A tyrosine, the only aromatic residue at the site, lies in a β-strand near the N-terminus of the target, a type II toxin-antitoxin system RelE/ParE family toxin from Bacteroides. Edits were tested in a nanobody directed at this strand, and each variant was compared with the parent, the best design up to that point. All structures and binding outcomes were computed, and none came from experiment.

Target: MVKNISYTAEFTAEFKRLKKKYRSLEDDFLQLLKSLSENPIQGNSLPLQMRKVRMGIKSKGKGTRGGARVIIRYSIVDDILRFIYIYDKSEMGNVSTDFLSAILKEVDN

Starting nanobody: DVQLQASGGGSVQAGGSLRLSCVASQNIAPLKSIGWYRQVPGSQRERVALIKKSFIEYAGSVEGRFTISRDNAKNSIYLQMNNLKPEDSAVYYCRAKKKSAYWGQGTQVTVSS

Here is the predicted structure of the unmutated complex.
């Protein structure tokens, strides 16, 4: 189990928007959160020790492939799981590394 | 400089809910961080939840059950505590940081099995 869990302002804002769109989103996220808290090393590697994890959205009628993408960063030294960003795969195919790097600068600052 | 008054503690059965409140004597919008800590006898205070400009953070032991929030218009900070467990029994303190840290008086939370 990770010691601390952190949510960027950008993740929180996007999560709030998507929660209005998808009634199941909070429950879907809690399932992912439990899994990541036990094993934070999941999904596809991205630069700057980030990872992209797939998440299904039950009320969208989509499994993990067609649901959402959740960007995380795990700090082994601090044992902190950070939720950097979330996006709906139907709205956006991918997210740029430059955008994610800007978020990390504000968190690390 | 900043005075904080915490309330909302009490006794509940396991699985129950409580909402802690903390009212500040000053506008909380410009504060660098605000949070909730808890302490059991014989242990150090531990951070439970924290709001900063760029992120919100929770202890892993309370994640998914506790939610920190603030209402700048009421100069208030809240901790919604759901699915309470006996392990959550402690004195809860709110904390605000400007240049120095300021603490509220504690409010006791007791969760019986």
């Amino acid at each position: 189990m990770v010691k601390n869990i952190s949510y960027t302002a950008e993740f929180t804002a996007e999560f709030k928007r998507l929660k209005k769109k998808y009634r199941s989103l909070e429950d879907d996220f809690l399932q992912l959160l439990k899994s990541l808290s036990e094993n934070p090393i999941q999904g596809n590697s991205l630069p700057l020790q980030m990872r992209k994890v797939r998440m299904g959205i039950k009320s969208k009628g989509k499994g993990t492939r067609g649901g959402a993408r959740v960007i995380i960063r795990y700090s082994i030294v601090d044992d902190i799981l950070r939720f950097i960003y979330i996006y709906d795969k139907s709205e956006m195919g991918n997210v740029s590394t430059d955008f994610l790097s800007a978020i990390l600068k504000e968190v690390d600052n | 400089d900043v005075q904080l008054q915490a309330s909302g503690g009490g006794s509940v059965q396991a699985g129950g809910s409580l909402r802690l409140s903390c009212v500040a004597s000053q506008n909380i919008a410009p504060l660098k961080s605000i949070g909730w800590y808890r302490q059991v006898p014989g242990s150090q205070r531990e951070r439970v939840a924290l709001i900063k400009k760029s992120f919100i953070e929770y202890a892993g032991s309370v994640e998914g059950r506790f939610t920190i929030s603030r209402d700048n218009a009421k100069n208030s900070i809240y901790l919604q505590m759901n699915n309470l467990k006996p392990e959550d029994s402690a004195v809860y303190y709110c904390r605000a940081k400007k240049k120095s840290a300021y603490w509220g008086q504690g409010t006791q939370v007791t969760v019986s099995s």

Residues are numbered sequentially along each chain, not by an antibody scheme. In the starting model, CDR2 and the adjoining framework ran alongside the target strand like an added strand of a sheet. Nanobody Ser54, Ile56, Tyr58 and Gly60 formed backbone hydrogen bonds with target Ala9, Tyr7, Ile5 and Lys3, respectively.

The first variant, F55E/A59P, was predicted to bind better. In CDR2, Phe55 had only grazed the target, whereas Glu55 formed a salt bridge with target Arg82, hydrogen-bonded to Ser6 and packed against Val107. A carboxylate appeared to suit this polar, positively charged spot, although the two edits were not separated. Pro59, like the alanine before it, lay loosely by target Lys3 and Asn4. Elsewhere, nanobody Arg47 gained a hydrogen bond to target Asn4, and Glu57 lost its packing. Both edits were carried forward.

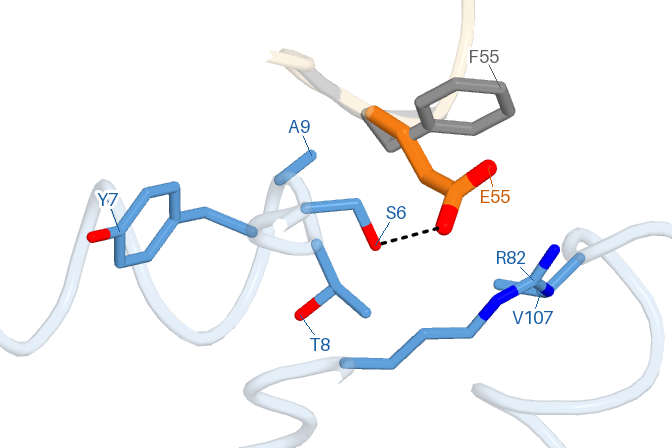
F55E beside target Ser6, Arg82 and Val107, with the old side chain in gray, the new one in orange and target residues in blue. Dashes in these pictures mark polar contacts in a single prediction; the discussion ignores those that don't recur across predictions.

With A29S/E55V, computed binding went down. Position 29, in CDR1, made no lasting contact as either residue. Val55 could neither pair with target Arg82 nor hydrogen-bond to Ser6 through its side chain, the likely reason for the decline. The parent was kept.

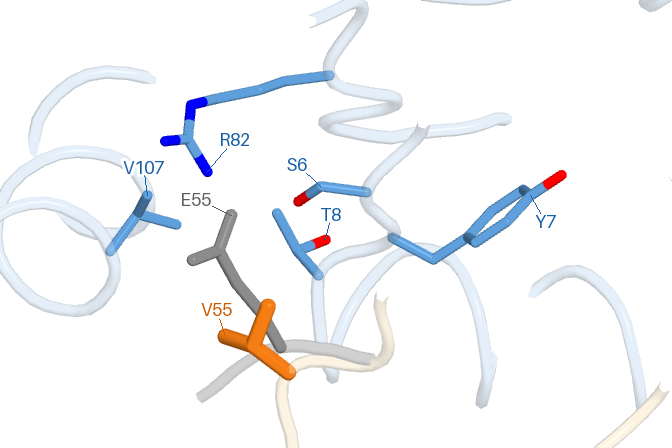
E55V with target Ser6, Tyr7, Arg82 and Val107.

I56T/Y58F was expected to enhance affinity. Thr56 kept the backbone bond to target Tyr7, and Phe58, lacking only the hydroxyl, still bonded to the Ile5 backbone and packed against Tyr7. Nanobody Glu57 regained its packing on target Asn4 and Ser6, while framework Glu63 lost contact with target Ile5 and Leu33. These shifts did not clearly explain the gain. This variant became the parent.

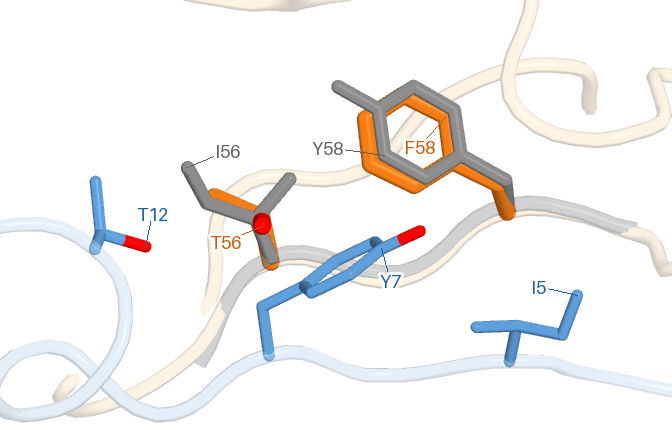
I56T and Y58F with target Ile5, Tyr7 and Thr12.

S54N/E57Y was expected to be a stronger binder. Asn54 preserved the backbone bond to target Ala9 and the packing on Glu106, and its amide added hydrogen bonds to the helical residues Glu10 and Glu106. Tyr57 packed on target Ser6 and Ile80, where Glu57 had touched Asn4 and Ser6, bringing a ring against a hydrophobic side chain. Either change could have helped, and both were adopted.

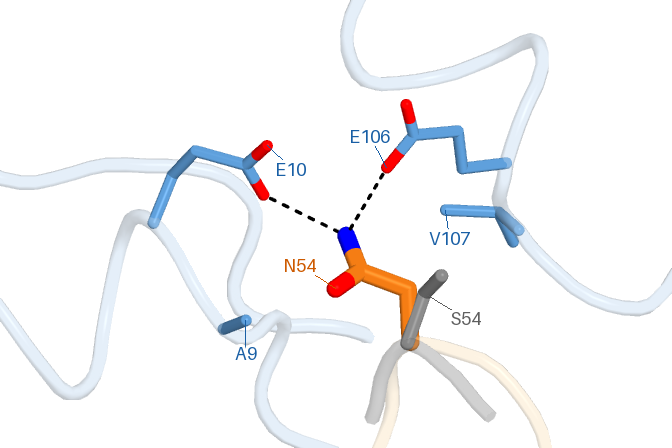
S54N with target Ala9, Glu10, Glu106 and Val107.

E55D/Y57N was predicted to impair binding. Asp55 kept the charge but, one methylene shorter, bonded to the backbone of target Ala9 and gave up Arg82, Ser6 and Val107. Nanobody Asn54 lost its own backbone bond to Ala9. Asn57 hydrogen-bonded to target Ser6 but no longer covered Ile80. New hydrogen bonds from nanobody Arg47 and Lys53 apparently did not compensate, and the edits were dropped.

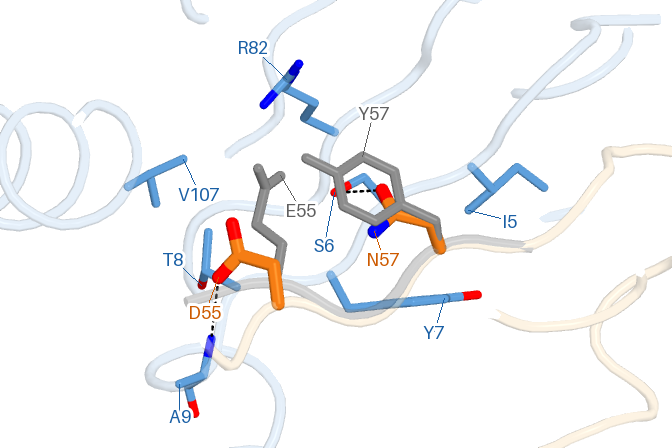
E55D and Y57N with target Ser6, Ala9, Arg82 and Val107.

Computed binding fell sharply with E55K/T56P. No reliable bound structure emerged, so any explanation rests on chemistry. Lysine would place a positive charge near target Arg82, and proline lacks the backbone NH normally used in strand pairing, here with target Tyr7. The parent stood.

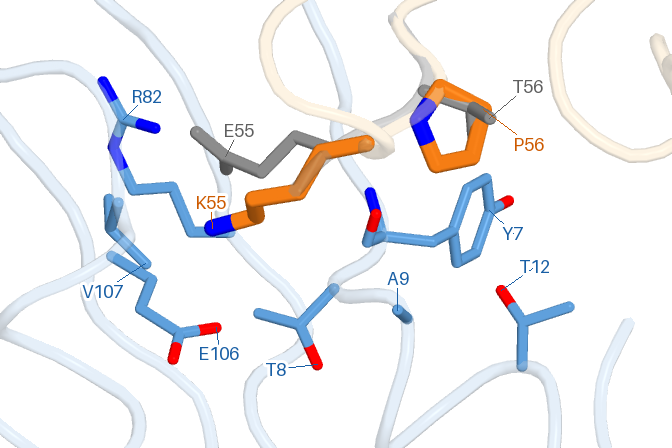
E55K and T56P, laid onto the parent's pose, with target Tyr7, Arg82 and Val107.

The T56S/Y57D variant was predicted to bind much worse. Ser56 retained the backbone bond to target Tyr7, while Asp57 exchanged the ring's packing on Ser6 and Ile80 for a hydrogen bond to Ser6. A small charged group was plausibly a poor neighbor for the isoleucine, and serine may have supported the extended backbone less well than threonine. Neither edit was kept.

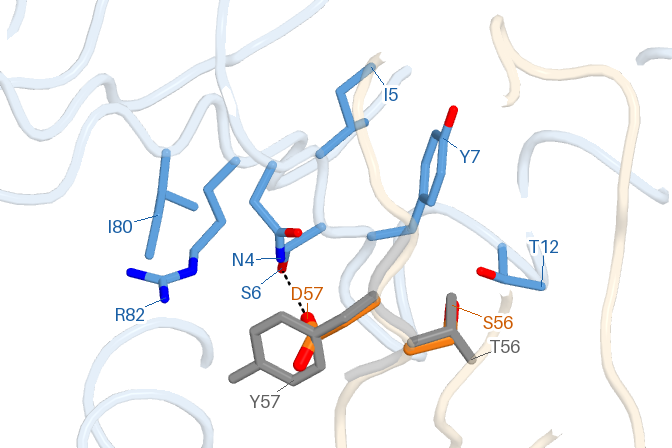
T56S and Y57D with target Ser6, Tyr7, Ile80 and Arg82.

N54L/Y57F left predicted binding essentially unchanged. Phe57 packed on target Ser6 and Ile80 just as tyrosine had, suggesting that the ring mattered more than the hydroxyl. Leu54 lost all the hydrogen bonds of Asn54 and packed on target Ala9 instead. Those bonds may therefore have been dispensable, unless the two edits offset each other. The parent was retained.

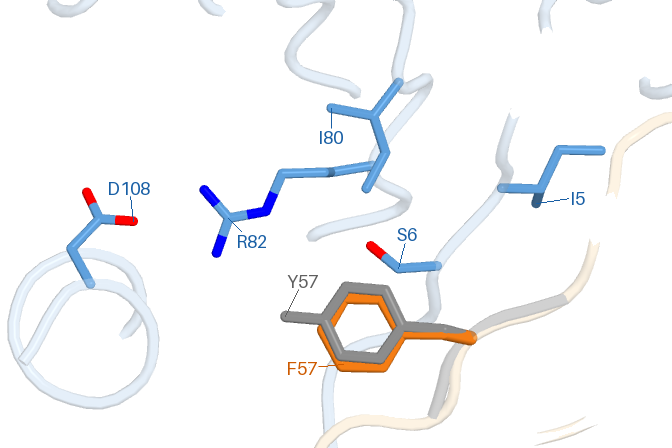
Y57F with target Ser6, Ile80 and Arg82.

N54Q/F58L was expected to reduce affinity greatly. The longer Gln54 kept the backbone bond to target Ala9 but missed Glu10 and Glu106. Leu58 still bonded to target Ile5 and touched Tyr7, though without an aromatic face. Since the preceding variant had tolerated losing the glutamate contacts, the missing ring was the likelier cause. The variant was set aside.

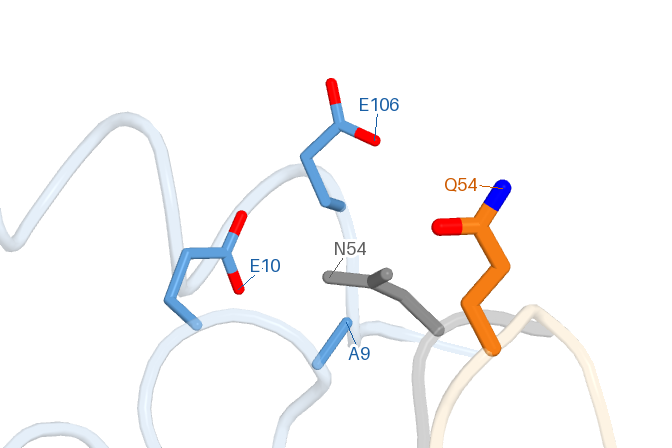
N54Q with target Ala9, Glu10 and Glu106.

For K53R/F58Y, the prediction was weaker binding. Lys53, in CDR2, had brushed target Glu106 and Asp108, whereas Arg53 held no steady contact despite carrying the same charge. Tyr58 reproduced the contacts of phenylalanine with target Ile5 and Tyr7. The result agreed with the earlier gain that accompanied Y58F but did not isolate the hydroxyl. The parent remained in place.

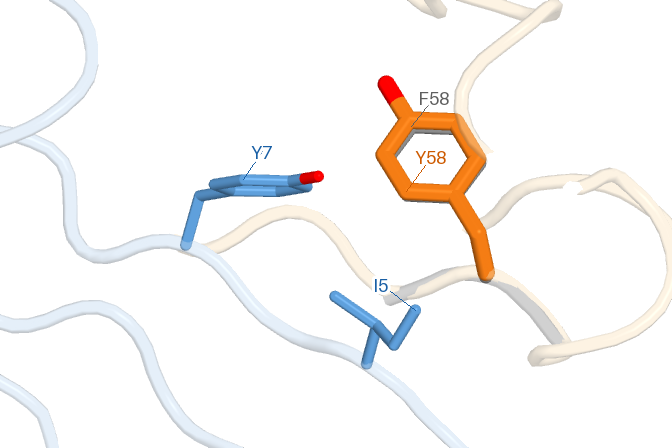
F58Y with target Ile5 and Tyr7.

K53R/Y57Q was also predicted to bind worse. Arg53 again found no stable partner. Gln57 still lay against target Ser6 but not Ile80, and nanobody Glu55 lost its packing on target Val107. Reduced hydrophobic contact could account for the decline, and the edits were not retained.

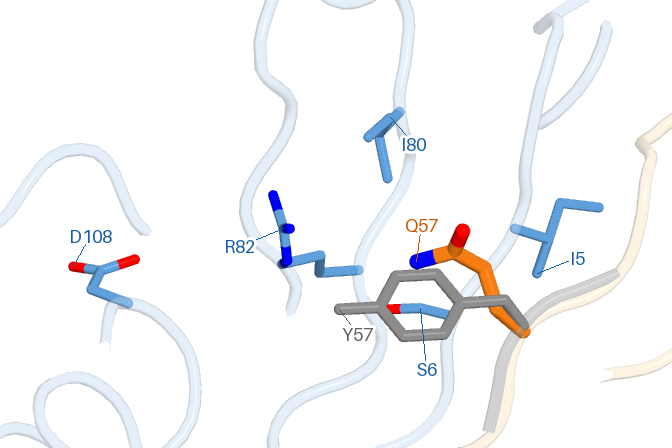
Y57Q with target Ser6, Ile80 and Arg82.

K53R/E55D lowered computed binding. Arg53 only skimmed target Glu106 and Asn109. Asp55 again left Arg82 for the backbone of target Ala9, this time packing on Thr8 and approaching the like charge of Glu10. Nanobody Asn54 once more lost its backbone bond to Ala9. The shorter acid thus seemed to forfeit the salt bridge and disturb its neighbor. The parent was unchanged.

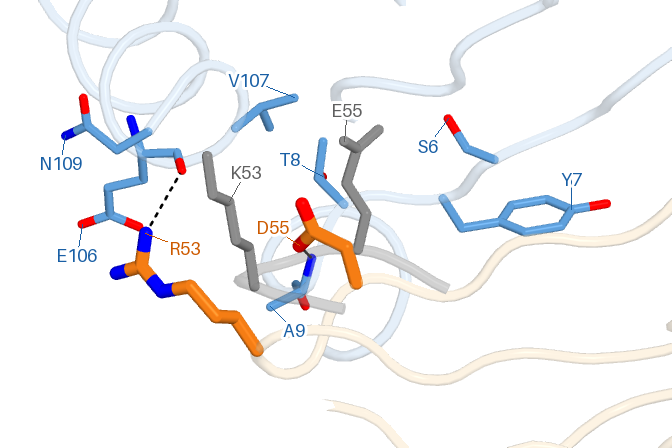
K53R and E55D with target Thr8, Ala9, Glu106 and Asn109.

E55D/T56H was expected to be a far weaker binder. Asp55 showed the same switch to target Ala9, with the same loss at nanobody Asn54. His56 maintained the backbone bond to target Tyr7. The decline exceeded those of the other Asp55 variants, hinting at a cost for histidine that its contacts did not reveal. Both edits were discarded.

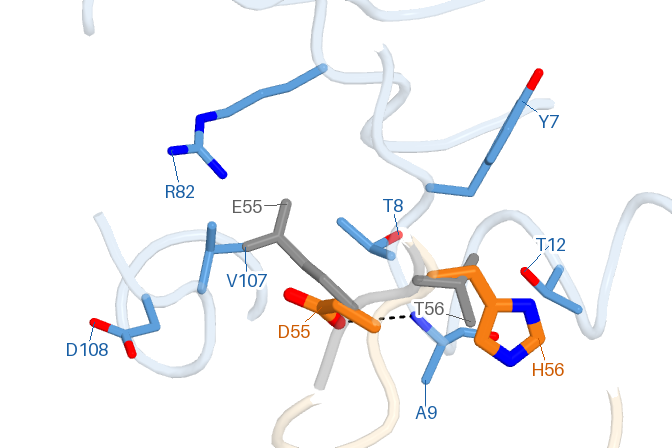
E55D and T56H with target Tyr7, Ala9 and Arg82.

Y57H/F58W was predicted to impair binding severely. The complex could not be modelled with confidence. Histidine would offer target Ile80 a smaller, more polar ring, and tryptophan may have been too bulky beside target Ile5 and Tyr7. Aromatic character alone did not appear sufficient, and the parent was kept.

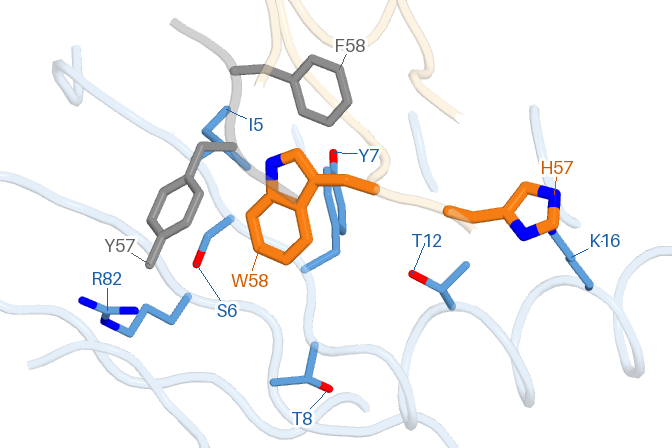
Y57H and F58W, laid onto the parent's pose, with target Ile5, Ser6, Tyr7 and Arg82.

With T56V/P59T, computed binding dropped steeply. Val56, close to threonine in shape but without a hydroxyl, kept the backbone bond to target Tyr7. Thr59 grazed only target Lys3, where proline had also been near Asn4. The contacts did not account for so large a loss, although removing proline may have loosened the backbone at the end of CDR2. The variant was not pursued.

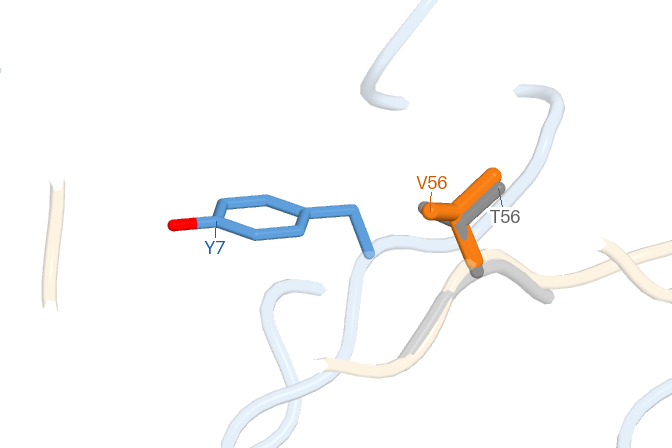
T56V with target Tyr7.

T56K/Y57L was predicted to bind far worse. Lys56 preserved the backbone bond to target Tyr7 but gained nothing from its long, charged side chain. Leu57 packed on target Ser6 without contacting Ile80, suggesting that a hydrophobic residue needed the reach of a ring here. Nanobody Arg47 gained a hydrogen bond to target Asn4. Neither edit went forward.

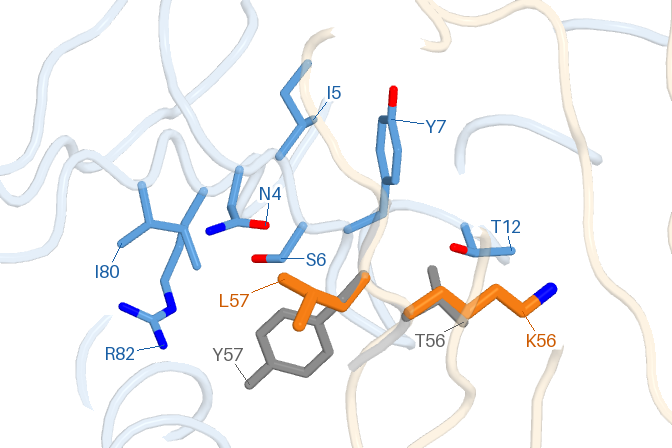
T56K and Y57L with target Ser6, Tyr7 and Ile80.

A large loss of affinity was expected for F58L/P59F. Leu58 kept its backbone bond but shifted its packing from target Tyr7 to Ile5, and Phe59 packed on target Asn4. Nanobody Tyr57, Gly60 and Val62 gained contacts with target Arg82, Asn4 and Leu33, respectively. These additions apparently did not make up for losing the ring at 58, the proline at 59, or both. The parent stood.

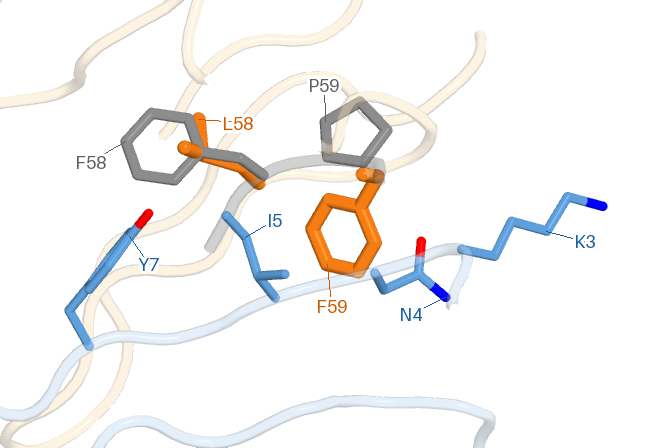
F58L and P59F with target Lys3, Asn4, Ile5 and Tyr7.

K53R/P59E was expected to be a much weaker binder. Arg53 had no lasting contact, and Glu59 lay near target Lys3 without forming a salt bridge. Nanobody Glu63 picked up contacts with target Ile5 and Tyr7. The decline was greater than in the other Arg53 variants, which pointed to the loss of proline, perhaps through backbone flexibility. The edits were dropped.

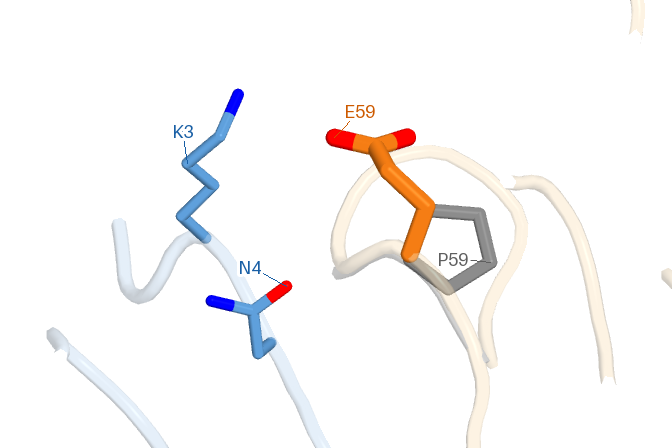
P59E with target Lys3 and Asn4.

T56S/F58M was predicted to reduce affinity markedly. Both residues retained their backbone bonds, to target Tyr7 and Ile5, but the flexible Met58 no longer packed against Tyr7. That loss was a plausible cause, although Ser56 had also featured in an earlier steep decline. The parent was retained.

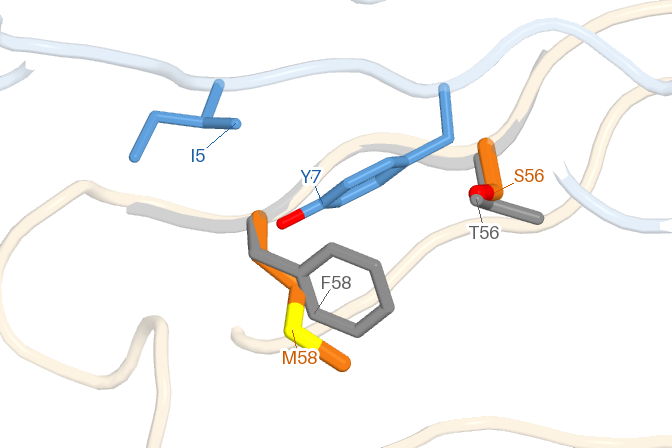
T56S and F58M with target Ile5 and Tyr7.

The best design overall carried S54N/F55E/I56T/E57Y/Y58F/A59P, all in CDR2. It was predicted to bind far better than the starting nanobody, with a confidently modelled interface.

Final nanobody: DVQLQASGGGSVQAGGSLRLSCVASQNIAPLKSIGWYRQVPGSQRERVALIKKNETYFPGSVEGRFTISRDNAKNSIYLQMNNLKPEDSAVYYCRAKKKSAYWGQGTQVTVSS

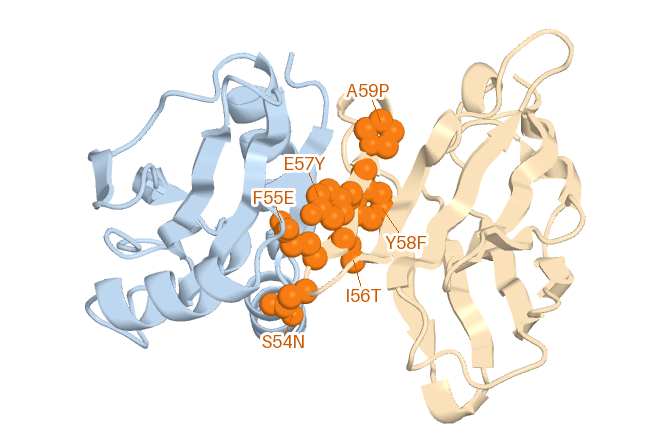
The final complex, with the target in pale blue, the nanobody in pale orange and the side chains that differ from the start as orange spheres.

Against this target, the predictions favored an extended strand in which nanobody positions 54, 56, 58 and 60 paired with the backbone of target Ala9, Tyr7, Ile5 and Lys3. That pairing persisted in many variants with lower computed binding, so side chains also mattered, although the paired edits leave individual roles as inferences. Position 55 favored glutamate, long enough to reach target Arg82 and Ser6. Position 57 favored tyrosine or phenylalanine over target Ser6 and Ile80, and position 58 favored phenylalanine against target Tyr7. Threonine at 56 and proline at 59 were preferred for reasons the contacts did not show, and every variant replacing either was predicted to bind much worse. Position 54 accepted asparagine, bonded to target Glu10 and Glu106, or leucine in combination with Phe57. The predictions argued against a shorter, hydrophobic or positive residue at 55, a residue at 57 that missed target Ile80, a non-aromatic or oversized side chain at 58 and, more tentatively, arginine at 53.